Target, the excinuclease ABC C subunit domain protein from Alphaproteobacteria: MTYALYIMASKPYGTLYIGVTNSLQRRIWEHKQGIGCTFTAKHNIKTFVWFEMFDNIETAIAQEKRMKKWKRDWKINLIERNNPHWQDLFDSIGHS

Starting binder: EKEKILIKAAREALKIMKYPITDQEVIDLYLKARDYVPEDEEELVDSIPFKEAFEILKKEFLKQ

Predicted starting complex, target first:
């Protein structure tokens, strides 16, 4: 019943990919393996740098569409607010 | 027109995923189908509000 809006990056200040999923850990793992998304595989976008959880799919999709239209600087500021060093957050959500 | 593009993309997604039998699985189909929309048609499909896109896919693929 929850959905994640997330941002992947190729490197700090690199190419950004914005997506929505109902299975965050699995979807990020797929991106890292180059599976299930040709764009991120092609552009080597494998670092998971930001996410937000939503209870409502319509809200998550609406926000995704807005963020895709944002200026690049706004996206970067959003990431750096809680992740100033562009660390990969994947291990933090997996707890292993 | 944009509805047909979405349905076609969902049909491609269904080649690698199970046919939906629940509303949640229709949402899964929608999220996957977006990967199969041609780049030059993405804006058209994005113009469909989620609720409308969900009902289109539900009627087409979650049938009686």
């Amino acid at each position: 019943m929850t959905y994640a809006l997330y941002i992947m990056a190729s490197k700090p200040y690199g190419t950004l990919y914005i997506g929505v999923t109902n299975s965050l850990q699995r979807r990020i793992w797929e991106h890292k393996q180059g599976i299930g998304c040709t764009f991120t595989a092609k552009h080597n976008i494998k670092t998971f740098v930001w996410f937000e959880m939503f209870d409502n799919i319509e809200t998550a999709i609406a926000q995704e569409k807005r963020m895709k239209k944002w200026k690049r600087d706004w996206k970067i500021n959003l990431i750096e607010r809680n992740n100033p060093h562009w660390q990969d957050l994947f291990d933090s959500i997996g707890h292993s | 027109e944009k509805e047909k593009i979405l349905i076609k993309a969902a049909r491609e997604a269904l080649k690698i995923m199970k046919y939906p039998i629940t509303d949640q699985e229709v949402i899964d189909l929608y999220l996957k189908a977006r990967d199969y929309v041609p780049e030059d048609e993405e804006e058209l499909v994005d113009s469909i509000p989620f609720k409308e896109a969900f009902e289109i896919l539900k009627k087409e693929f979650l049938k009686q």

Every structure and outcome here was predicted by a model, and none was tested experimentally.

## Position 48

We began with binder isoleucine 48 to valine, at a loop residue that only grazed the target's Lys65. The score was essentially unchanged, and the parent sequence stayed. Val48 hydrogen-bonded to Lys65 through its backbone, and the lost methyl group apparently mattered little.

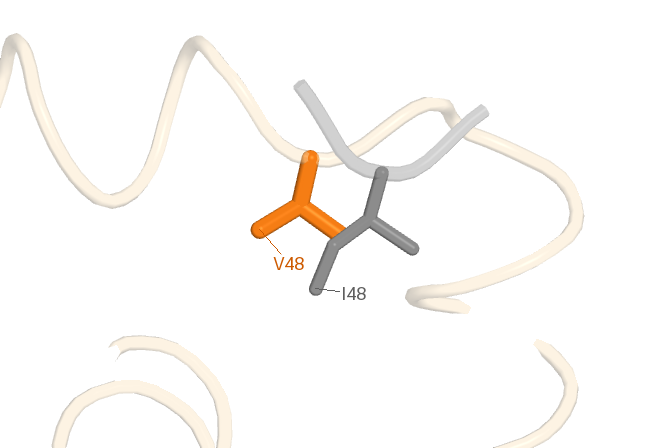
Isoleucine 48 to valine, old side chain gray and new orange, with no target residue (blue in other close-ups) near enough to draw. In every panel, a dashed line is a polar contact in that particular model; the description keeps to bonds found in a majority of the models.

## Positions 28, 34 and 46

Next came aspartate 28 to leucine, arginine 34 to tryptophan and aspartate 46 to tyrosine. The old residues made polar contacts with the target's Asn22, Glu64 and Lys65, respectively. This variant was far inferior by the score. It could not be placed reliably, and we cannot divide the blame among the mutations.

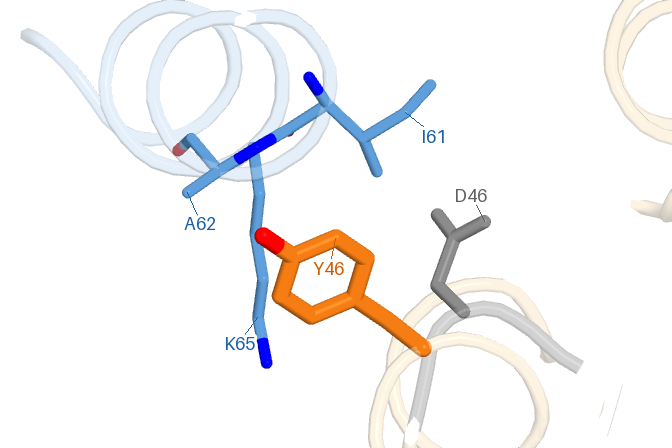
Aspartate 46 to tyrosine, beside target Ile61, Ala62 and Lys65.

## Position 34

What about arginine 34 to tyrosine alone? Arg34 formed a salt bridge with the target's Glu64, although it also lay near the like-charged Lys68. The modelled interface deteriorated sharply, leaving no dependable binding mode. Presumably the salt bridge was worth more than any relief from repulsion.

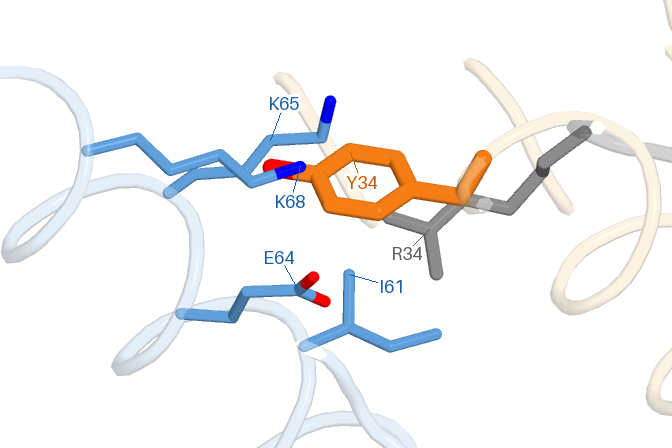
Arginine 34 to tyrosine, with target Ile61, Glu64, Lys65 and Lys68.

## Positions 24, 28 and 54

This variant combined glutamine 24 to lysine, aspartate 28 to glutamate and phenylalanine 54 to tyrosine. Gln24 and Asp28 hydrogen-bonded to the target's Tyr3 and Asn22, respectively, while Phe54 had no lasting contact. The combination was computed to be unfavorable. Its placement was uncertain, so contacts offered no explanation.

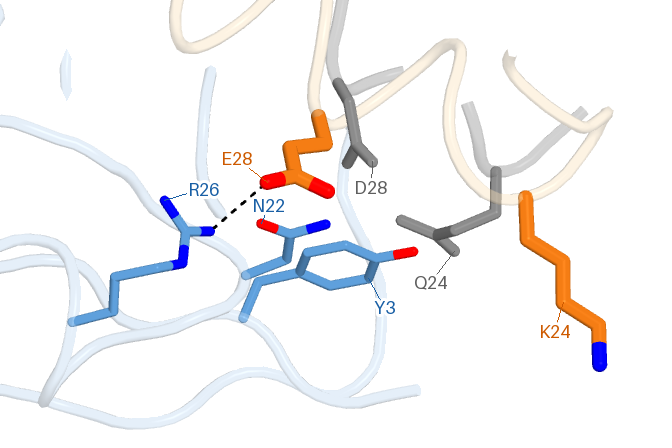
Glutamine 24 to lysine and aspartate 28 to glutamate, near target Tyr3, Asn22 and Arg26.

## Position 30

Tyrosine 30 to glutamate replaced a ring that rested on the target's Ile61. The mutation was expected to reduce affinity greatly. No convincing complex emerged, plausibly because a carboxylate makes a poor partner for a hydrophobic side chain.

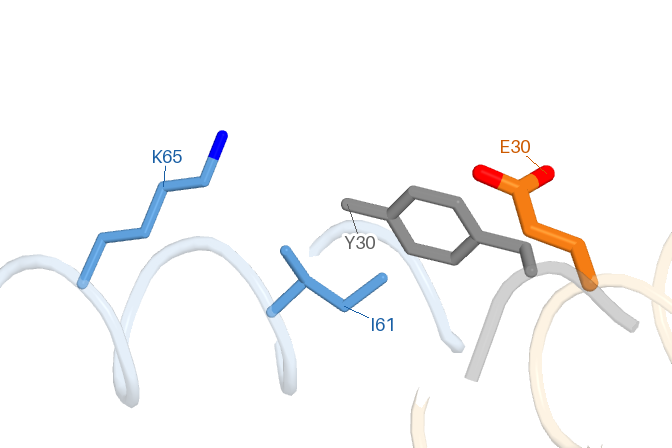
Tyrosine 30 to glutamate, beside target Ile61 and Lys65.

## Back to position 48

Isoleucine 48 to arginine revisited that light contact with the target's Lys65. It was predicted to destabilize the complex severely, and the binder found no clear position. Since valine was tolerated, we might suspect the added length, or a positive charge near the lysine.

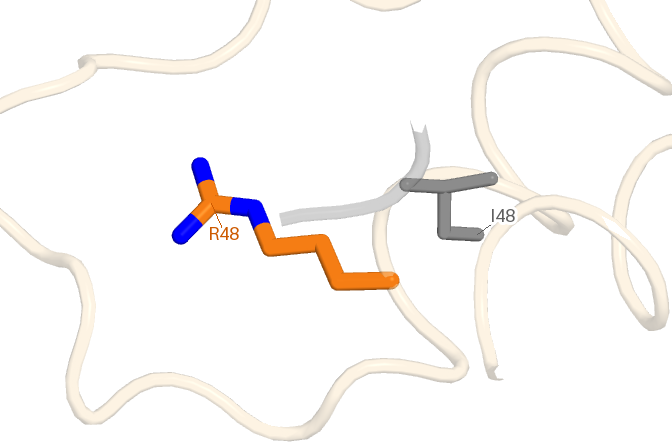
Isoleucine 48 to arginine, overlaid on the parent's pose, with no target residue near enough to draw.

## Position 24

Then came glutamine 24 to glutamate, at the amide that hydrogen-bonded to the target's Tyr3. The modelled interface improved, and this became the parent sequence. Glu24 bonded through its backbone to target Asn22. Binder Ile27 moved from target Ile57 to Asn22, and binder Asp35 lost its salt bridge to target Arg27. Because a backbone bond needs no particular side chain, the benefit may have come from this broader resettling.

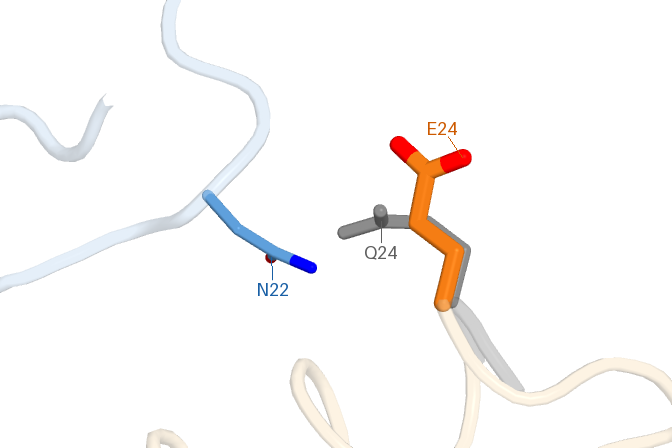
Glutamine 24 to glutamate near target Asn22, with the old binder overlaid on the new pose.

## Position 32

Consider lysine 32 to leucine. Lys32 formed a salt bridge with the target's Glu30, but sat near Arg26 and against Arg27, both positive. By the score, the variant was inferior. Leu32 merely brushed target Arg27 and Gly36, and binder Glu24 lost its hydrogen bond. A greasy side chain probably suited this charged patch poorly.

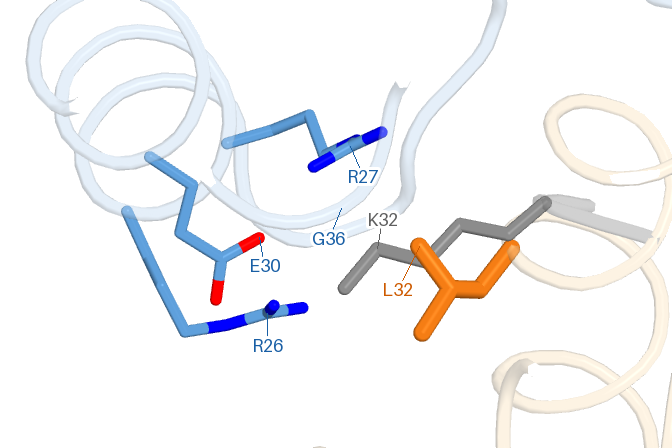
Lysine 32 to leucine, with target Arg26, Arg27, Glu30 and Gly36.

## Position 32 again

Lysine 32 to alanine removed the same mix of attraction and repulsion. This was computed to be highly unfavorable. Ala32 kept no consistent contact and the binder shifted, although its Asp35 regained the bridge to target Arg27. Removing the positive charge was evidently not enough.

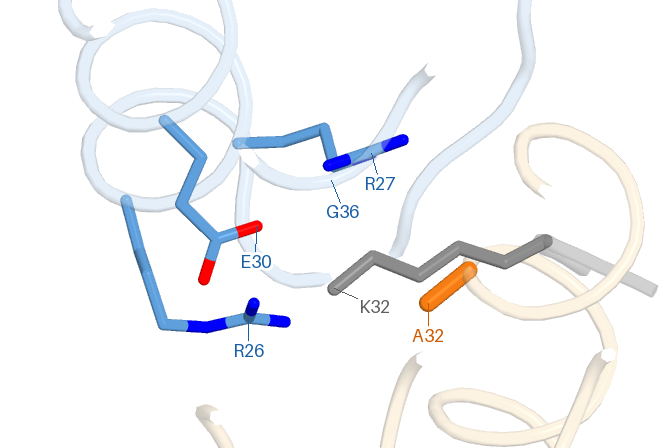
Lysine 32 to alanine, with target Arg26, Arg27, Glu30 and Gly36.

## Position 27

Isoleucine 27 to histidine changed a residue lying against the target's Asn22. A large reduction in affinity was expected. His27 touched target Met1 and hydrogen-bonded to Tyr3, while binder Asp35 lost its packing against target Tyr17. Perhaps the polar ring fitted poorly despite its new bond.

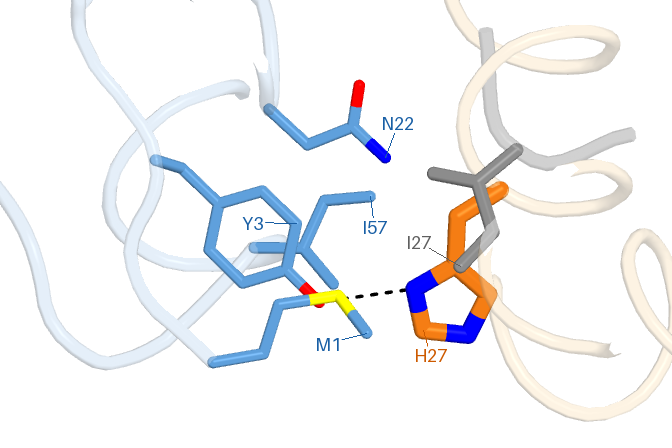
Isoleucine 27 to histidine, among target Met1, Tyr3, Asn22 and Ile57.

## Position 35

Aspartate 35 to glycine removed a side chain that touched and hydrogen-bonded to the target's Tyr17. The mutation was computed to be about neutral and was not kept. Gly35 bonded through its backbone to target Thr38, and binder Glu39 met target Phe39. Such gains may have balanced the losses.

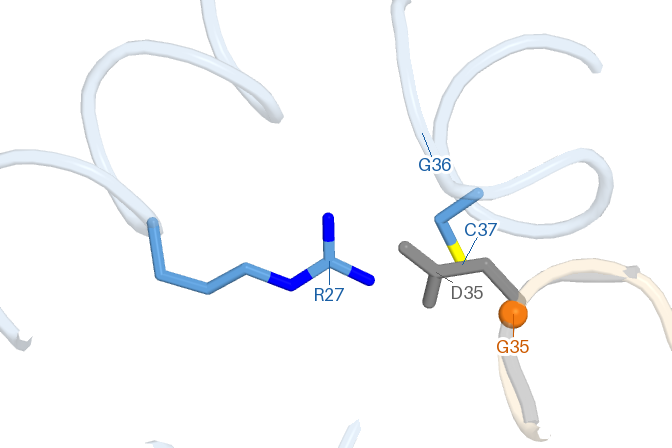
Aspartate 35 to glycine near target Arg27, Gly36 and Cys37, with the old binder overlaid on the new pose.

## Positions 28, 31 and 50

Here we had aspartate 28 to proline, leucine 31 to valine and phenylalanine 50 to isoleucine. Asp28 paired with target Arg26, Leu31 nestled among target Val20, Thr21, Asn22, Ile57 and Ile61, and Phe50 covered target Ile57 and Glu58. The modelled interface deteriorated drastically, with no trustworthy arrangement. Proline may have disturbed the helix, or the smaller side chains may have loosened the packing.

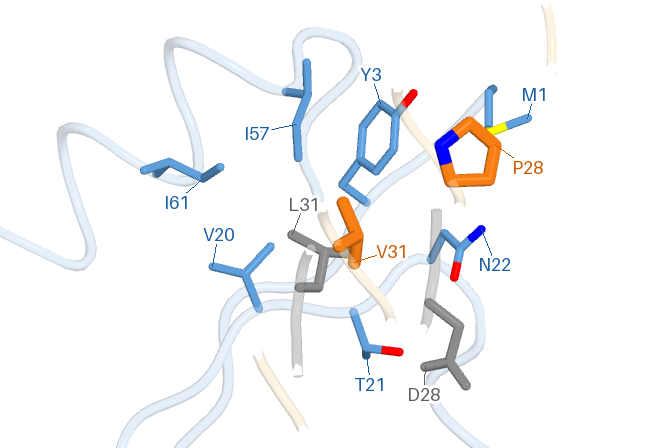
Leucine 31 to valine and aspartate 28 to proline, with target residues including Val20, Asn22 and Ile57.

## Back to position 32

Lysine 32 to serine returned us to the residue facing the target's Arg26, Arg27 and Glu30. This variant was superior by the score and became the parent sequence. Ser32 touched the target only lightly, binder Ile16 moved onto target Ile35, and binder Asp35 engaged target Arg27 and Cys37. But remember that leucine and alanine restored the Arg27 bridge too, so that alone cannot explain it. Being both small and polar may have set serine apart.

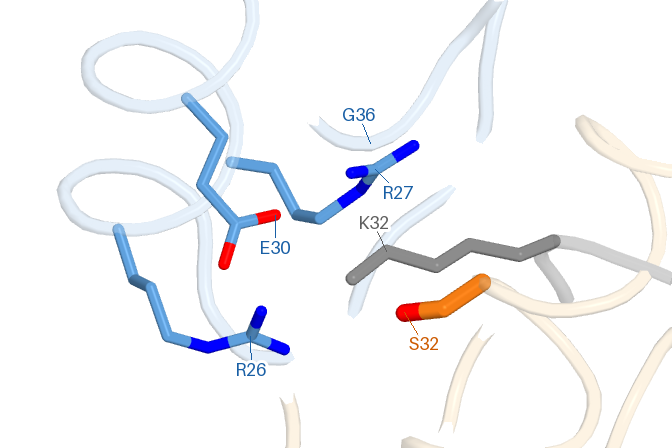
Lysine 32 to serine, with target Arg26, Arg27, Glu30 and Gly36.

## Position 31

Leucine 31 to methionine altered the residue seated on the target's Val20, Thr21 and Ile57. The prediction was a strongly destabilized complex. Met31 kept Val20 and Ile57 but lost Thr21, suggesting that leucine's branched shape mattered beyond its hydrophobicity.

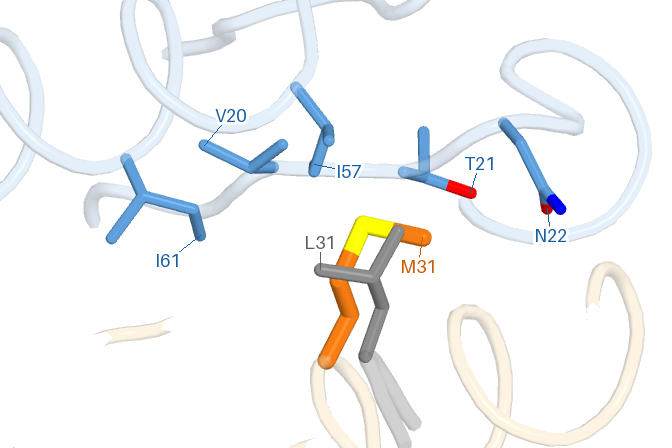
Leucine 31 to methionine, among target Val20, Thr21, Asn22, Ile57 and Ile61.

## Positions 16, 24 and 50

Isoleucine 16 to threonine arrived with glutamate 24 to serine and phenylalanine 50 to tyrosine. On the target, Ile16 touched Ile35, Glu24 met Met1 and Asn22, and Phe50 covered Ile57, Glu58 and Ile61. The set was computed to be very unfavorable. No reliable placement emerged. Adding hydroxyls at two hydrophobic contacts could be responsible, though neither was tested alone.

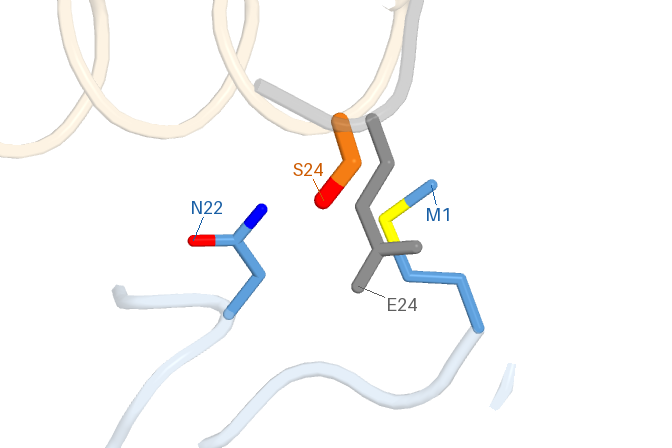
Glutamate 24 to serine, beside target Met1 and Asn22.

## Back to position 27

How about isoleucine 27 to leucine? By now Ile27 only skimmed the target's Tyr3, Asn22 and Ile57. The mutation was expected to reduce affinity. Yet Leu27 packed against Tyr3 and Asn22, so the contacts did not explain the result.

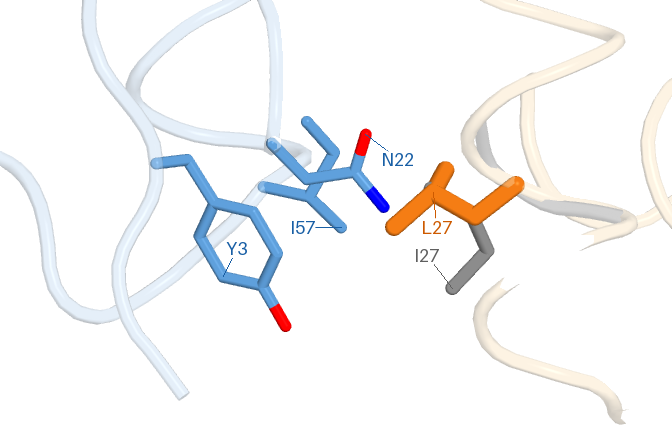
Isoleucine 27 to leucine, with target Tyr3, Asn22 and Ile57.

## Positions 21, 36 and 63

This variant joined isoleucine 21 to lysine, tyrosine 36 to glutamine and lysine 63 to isoleucine. Of the three, only Tyr36 steadily touched the target, at Gly36. Together they were predicted to stabilize the complex, and all were kept. Gln36 retained that packing and added a hydrogen bond to the Gly36 backbone, while the other two still made no lasting contact. That bond is a plausible contributor, but no variant isolated it.

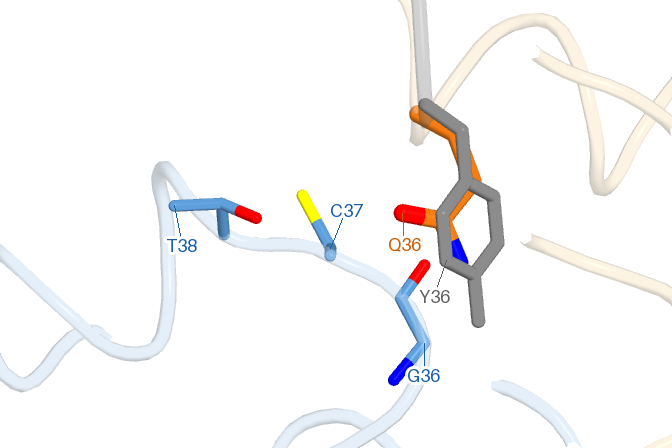
Tyrosine 36 to glutamine, beside target Gly36, Cys37 and Thr38.

## What this target wants

That variant was the best overall, far superior to the start by the score: EKEKILIKAAREALKIMKYPKTDEEVIDLYLSARDQVPEDEEELVDSIPFKEAFEILKKEFLIQ

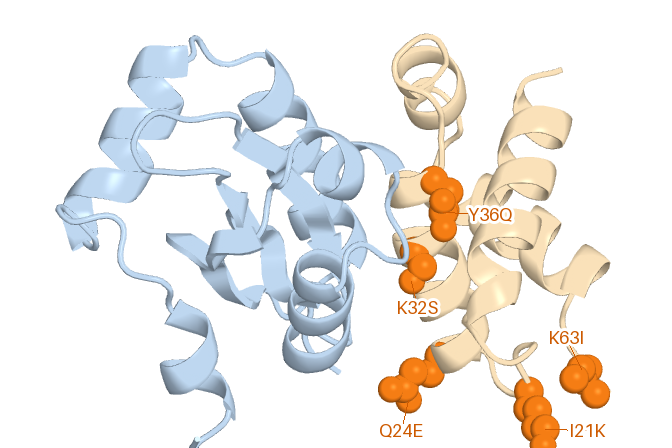
The final complex, target pale blue and binder pale orange, with side chains changed from the start as orange spheres.

So what do the predictions favor? They favor well-fitted hydrophobic residues: binder Leu31 against target Val20, Thr21 and Ile57, Phe50 against target Ile57 and Ile61, and Ile16 against target Ile35. Around these they favor complementary charges, with binder Asp28, Asp35 and Arg34 pairing with target Arg26, Arg27 and Glu64, respectively, and binder Glu42 and Asp46 with target Lys68. They also prefer glutamate at binder position 24, a small polar serine at 32 and, tentatively, glutamine at 36. Glycine at 35 and valine at 48 were tolerated.

In the binder, the predictions argue against leucine or alanine at 32, glutamate at 30, arginine at 48 and an aromatic ring at 34. They also favor leaving Ile27 and Leu31 alone, since even conservative mutations there were computed to be unfavorable.